# Fitting a nanobody to a DUF1902 protein

The starting design is a nanobody (VHH) that sits across strands and a neighbouring helix of its target, a DUF1902 domain-containing protein from Comamonadaceae.

Target: MVNVIRPNFNRTPPFVAEVVFDAESGMWVASCDALCVATEAPSYEAVISRFWEVAPEIAAANGISFDENSRVEFRHIEDANTRKAL

Starting nanobody: QVQLQESGGGLVQPGGSLRLSCAASGRDSGYYLASWFRQAPGKEREFVAVAFLIIGKIFYADSVQGRFTVSRDDAKNTVYLQMNSLKPEDTAVYYCAIDTEGSSIWGYQYWGQGTQVTVSS

Backbone model:
Amino acid sequence: MVNVIRPNFNRTPPFVAEVVFDAESGMWVASCDALCVATEAPSYEAVISRFWEVAPEIAAANGISFDENSRVEFRHIEDANTRKAL
Amino acid sequence: QVQLQESGGGLVQPGGSLRLSCAASGRDSGYYLASWFRQAPGKEREFVAVAFLIIGKIFYADSVQGRFTVSRDDAKNTVYLQMNSLKPEDTAVYYCAIDTEGSSIWGYQYWGQGTQVTVSS
Repeated sequence: MVNVIRPNFNRTPPFVAEVVFDAESGMWVASCDALCVATEAPSYEAVISRFWEVAPEIAAANGISFDENSRVEFRHIEDANTRKAL
Repeated sequence: QVQLQESGGGLVQPGGSLRLSCAASGRDSGYYLASWFRQAPGKEREFVAVAFLIIGKIFYADSVQGRFTVSRDDAKNTVYLQMNSLKPEDTAVYYCAIDTEGSSIWGYQYWGQGTQVTVSS
């Protein structure tokens, strides 16, 4: 019963990071409006890794809270034309 | 290597508008982050807006969303902050800052000296 009395524990919804391929630059872009952060990398896997590397530092420089308990949902949407450009 | 020159501050009445400029020279790469901060007397410096110039994404602090707009002049390598519907609480020294990927991807390496914006009757 004790844990029910302290239901908290992770009510903050995750930050949403949009992940898209930018055909003009040839780079994958990850961006998160709530953190005021964007970054890019040559592949999907690389941009996810780079996001975790840079987002805490950029968010801190912008005075926006982002800590080790923060969660991120990476949201990638594509269609057939996007796949062909890859 | 990068030099920043801010301009456009001044005294304006509530509801008025100003446009700040941040002219950058000496850029070395295609990756370029530009930001606006402000600091009122006795307060900590606070974030206003950030533009990820190569990616083309611009973000705003909640307190200025819908009133302030960042834009740039590609030919002049200048970033602007258009401030509309100004309020007394917007009174501050406004700084532009930039970060280049070549030296650091965390924090801003170059800062302007600031331009005073005063919103008062």

Numbering is sequential along each chain, not an antibody scheme. The binder's CDR2 residues F52, I55, K57 and F59 cover the target's strands around C36, V37 and A38, while Y31 in CDR1 hydrogen-bonds to target E40. Framework F37 and F47 join CDR3's W106 and Y108 against the target helix bearing E57, A61 and N62. All structures and binding effects here are predictions, not experimental results.

## Round 1

Problem: What does I54->A/G102->P do to the starting binder?

Solution: Computed binding goes up, and this becomes the current lead. Position 54 grazes target E40 before and after. G102 had no stable partner, whereas P102 makes a backbone hydrogen bond to target R50. Binder I55 gains target E40, and F52 loses target I58. Proline may stiffen CDR3, but neither edit is tested alone.

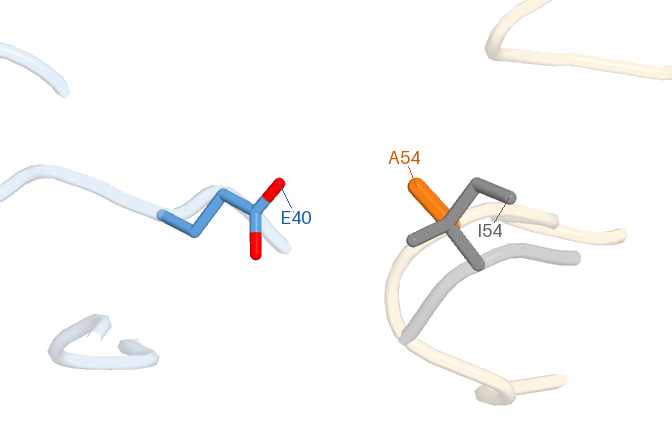
I54->A near target E40, with the old side chain gray, the new one orange and the target blue. Throughout, dashed lines are the polar contacts of just the one model drawn; the text counts only contacts that most of the models share.

## Round 2

Problem: How does the current lead respond to F52->H?

Solution: With a large predicted loss. F52 lies against target C36, V37 and A38, and the variant cannot be placed reliably. In this design, a smaller, more polar ring may cover that patch less well.

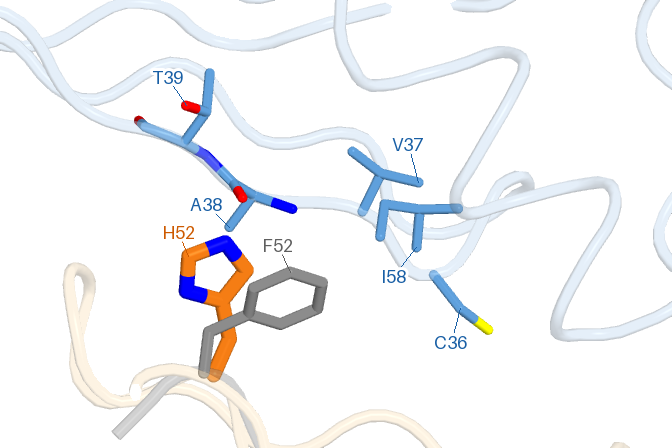
F52->H, overlaid on the earlier pose, with target C36, V37, A38, T39 and I58.

## Round 3

Problem: What follows from V50->D/I55->K?

Solution: Computed binding falls sharply, and no dependable pose emerges. V50 brushed target C36 and N62, while I55 rested on target V29, A38, T39 and E40. Burying charges there is probably costly, even with an acidic residue near the lysine.

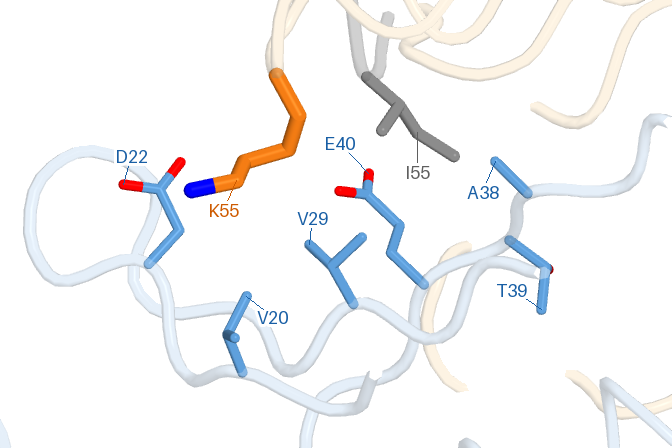
I55->K with target V20, D22, V29, A38, T39 and E40.

## Round 4

Problem: How does I55->T/S104->G fare?

Solution: It is a far poorer predicted binder, of uncertain orientation. Threonine offers less nonpolar surface to target V29 and A38. S104 had no lasting contact, though glycine could loosen its loop.

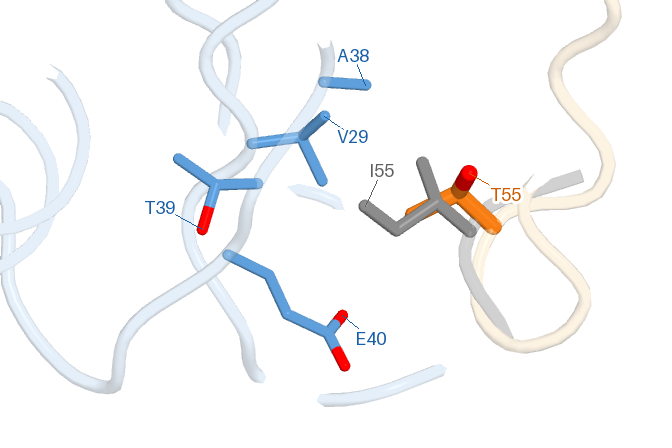
I55->T on the earlier pose, beside target V29, A38, T39 and E40.

## Round 5

Problem: What is the effect of L33->I/Y108->R?

Solution: The predicted effect is strongly negative, leaving the pose unresolved. L33 only skimmed target I58, but Y108 lay on target A61 and hydrogen-bonded to N62. Flexible, charged arginine may be unable to do both jobs.

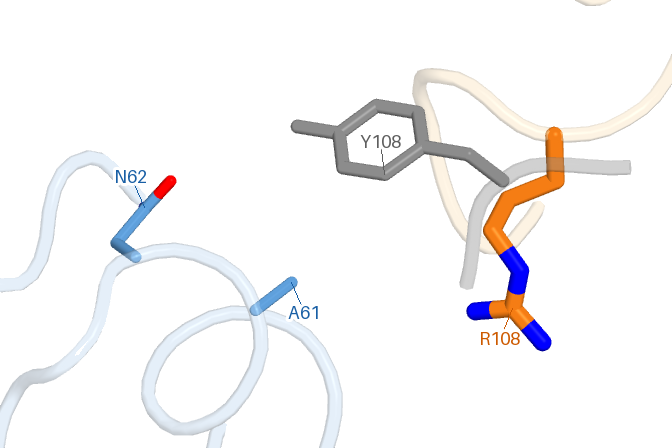
Y108->R with target A61 and N62.

## Round 6

Problem: What happens with F52->W/F59->E?

Solution: The pair is predicted to be highly deleterious and yields no trustworthy complex. Both phenylalanines covered target C36, V37 and A38, with F59 also reaching target C32 and D33. Tryptophan may crowd the strand, while glutamate could repel that aspartate.

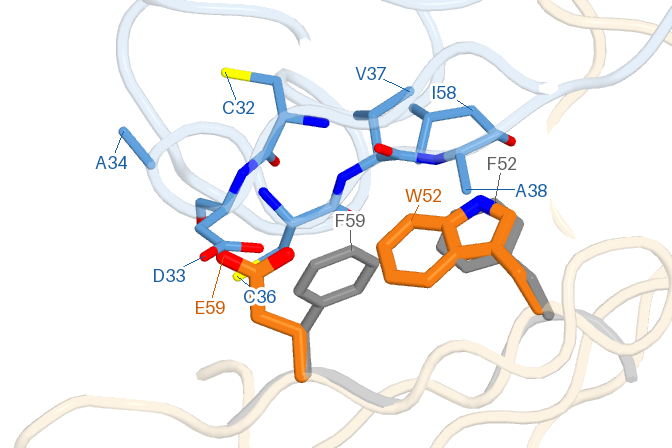
F52->W/F59->E on the earlier pose, with target residues including D33, C36, V37 and A38.

## Round 7

Problem: How does V50->W compare with the current lead?

Solution: Computed binding drops steeply. Valine made only light contact with target C36 and N62, but that need not mean spare room. Tryptophan is plausibly too bulky, though there is no reliable pose to confirm it.

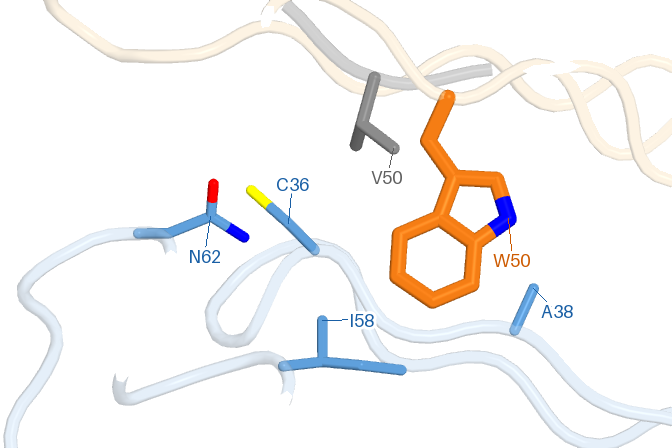
V50->W among target C36, A38, I58 and N62.

## Round 8

Problem: What does P102->T/G107->D do?

Solution: It brings a large predicted loss, with no settled placement. P102's backbone bonded to target R50, and G107 grazed target A61. Replacing a proline and a glycine together may reshape CDR3.

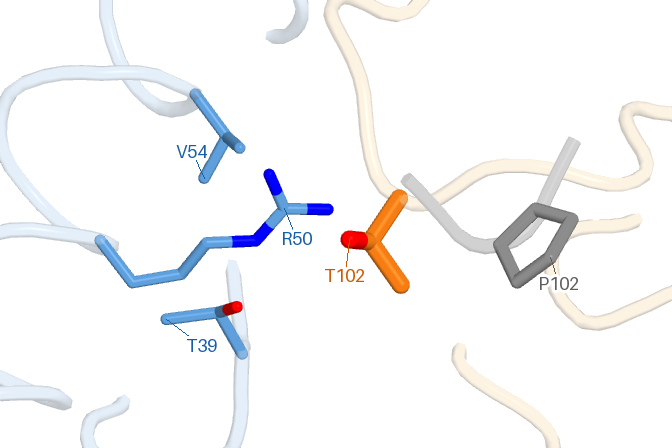
P102->T on the earlier pose, near target T39, R50 and V54.

## Round 9

Problem: Which way does F52->Y/Y108->I move computed binding?

Solution: Far down. Y52 keeps target V37 and A38 but loses C36. I108 gives up both the packing on target A61 and the hydrogen bond to N62, and binder F37 also parts from target N62. Strand and helix contacts both suffer, so either edit could be responsible.

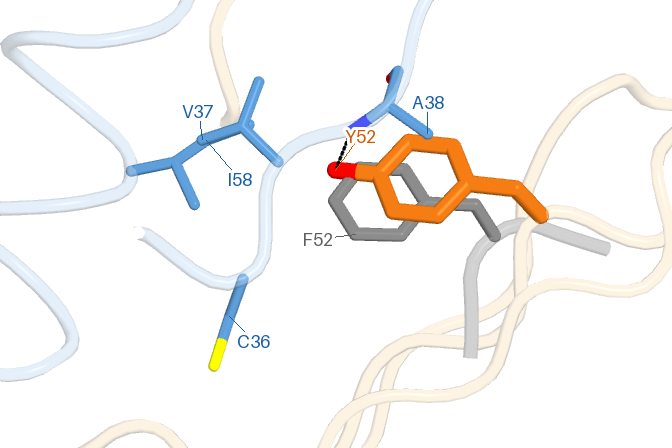
F52->Y with target C36, V37, A38 and I58.

## Round 10

Problem: What comes of L33->M/F52->A?

Solution: A much poorer predicted binder, whose position is unclear. Alanine removes the ring over target C36, V37 and A38, probably leaving a gap. Methionine's own effect near target I58 cannot be separated out.

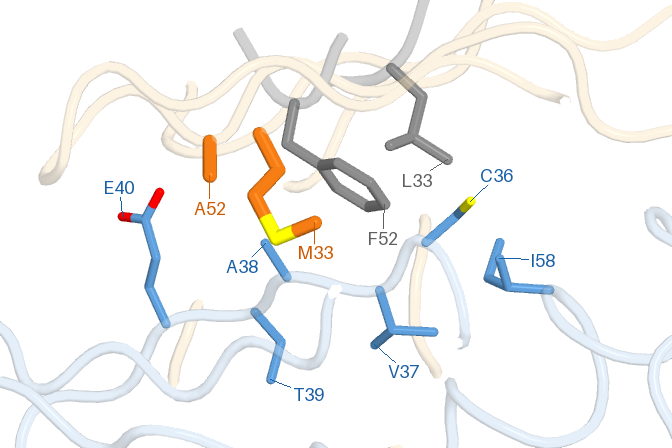
L33->M/F52->A with target C36 through E40 and I58.

## Round 11

Problem: How does F52->H/F59->D perform?

Solution: The predicted effect is heavily negative, without a credible pose. Histidine alone already does this in the same lead, so aspartate's share is unknown, although it trades aromatic packing for a negative charge near target D33.

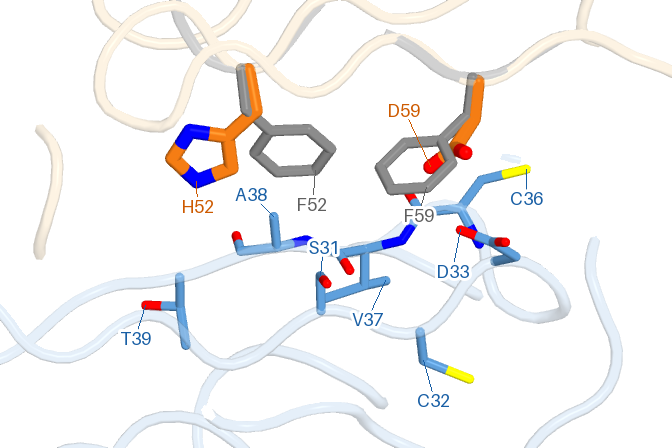
F52->H/F59->D on the earlier pose, with target S31 through D33 and C36 through T39.

## Round 12

Problem: What results from S35->V/F59->S?

Solution: Computed binding goes down greatly, and the arrangement is uncertain. S35 lightly met target N62, whose amide valine's side chain cannot hydrogen-bond to. Serine at 59 is probably too small to span the strand surface as phenylalanine did.

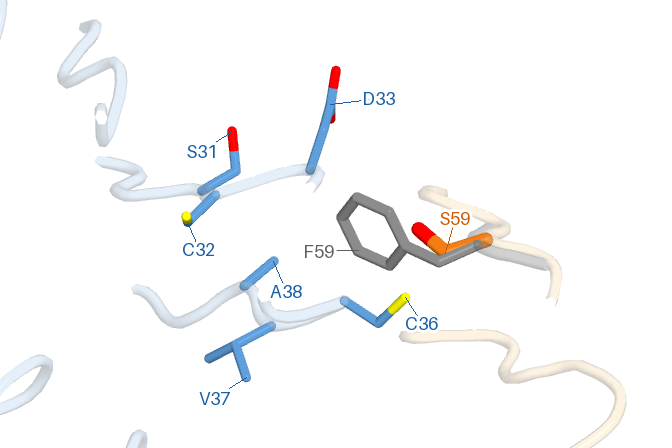
F59->S on the earlier pose, facing target S31 through D33 and C36 through A38.

## Round 13

Problem: What does I55->F/F59->I change?

Solution: The swap is predicted to be strongly deleterious, giving no convincing pose. The original residues both touched target A38 and its neighbours. Since both replacements are also hydrophobic, shape seems to matter at one or both sites.

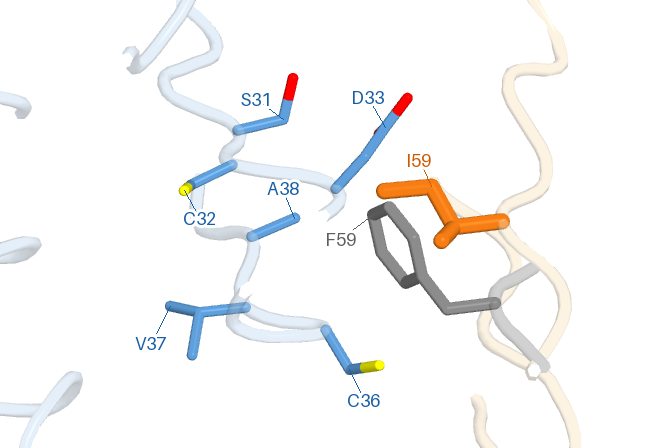
F59->I with target S31 through D33 and C36 through A38.

## Round 14

Problem: How does D99->N/I105->H fare?

Solution: It is a better predicted binder and becomes the current lead. Position 99 has no persistent target contact either way, and H105 touches target E57 more lightly than isoleucine did. Binder F52 regains target I58, while K57 loses target S31 and P102 loses its bond to target R50. These contacts do not readily explain the gain.

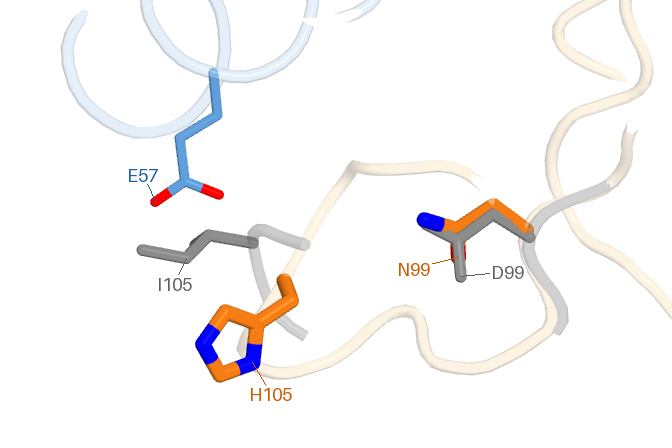
D99->N/I105->H with target E57, the old binder overlaid on the new pose.

## Round 15

Problem: What happens with F59->L/Y108->Q?

Solution: A large predicted loss follows, and the binder cannot be located with confidence. F59 covered target D33, C36, V37 and A38, while Y108 lay against target A61 and N62, hydrogen-bonding to the latter. The replacements keep hydrophobicity and hydrogen bonding respectively, but may lack the rings' broad surfaces.

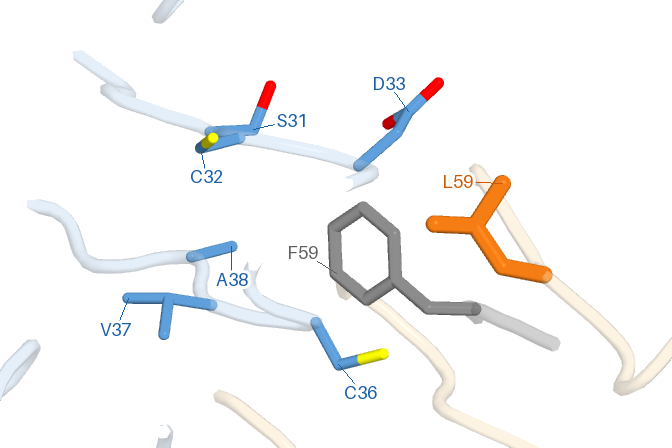
F59->L beside target S31 through D33 and C36 through A38.

## Round 16

Problem: What does F52->H do to the current lead?

Solution: It is predicted to be beneficial and is kept. Like phenylalanine, H52 lies against target V37, A38 and I58, and it adds hydrogen bonds to the backbone of target C36 and A38. Only D99->N/I105->H distinguishes this from round 2, so those edits may seat the binder where histidine can reach the backbone.

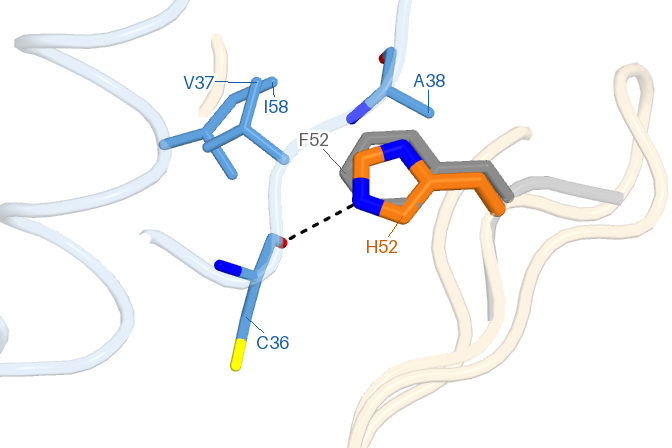
F52->H with target C36, V37, A38 and I58.

## What this target wants

The best design carries F52->H/I54->A/D99->N/G102->P/I105->H. It is a far better predicted binder than the start, with a moderately confident modelled interface.

Final nanobody: QVQLQESGGGLVQPGGSLRLSCAASGRDSGYYLASWFRQAPGKEREFVAVAHLAIGKIFYADSVQGRFTVSRDDAKNTVYLQMNSLKPEDTAVYYCAINTEPSSHWGYQYWGQGTQVTVSS

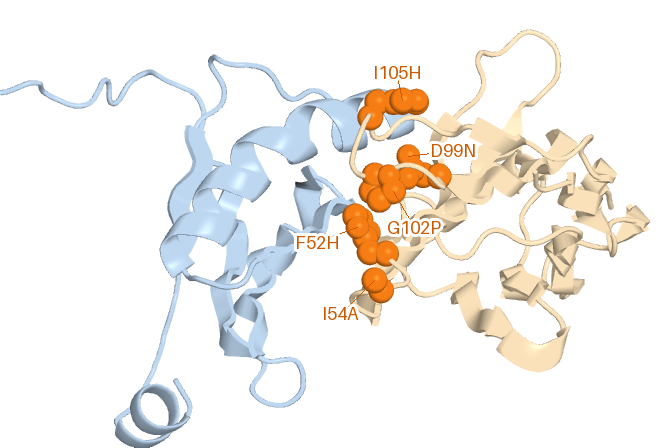
The final complex, with the target pale blue, the binder pale orange and side chains that differ from the start as orange spheres.

On the target's strands, the predictions favor isoleucine at binder position 55 and phenylalanine at 59. Position 52 suits a compact ring: phenylalanine, or better still histidine once N99 and H105 are present.

On the target's helix, they favor binder Y108, which both packs and hydrogen-bonds. Binder L33, F37, F47 and W106 also carry this side, although the last three are never varied.

The predictions argue against charge or bulk at binder position 50, polar replacements at 55, and removing the rings at 52, 59 or 108. Most of that evidence comes from paired edits, so individual blame is tentative, and an edit's predicted effect can reverse when another loop changes.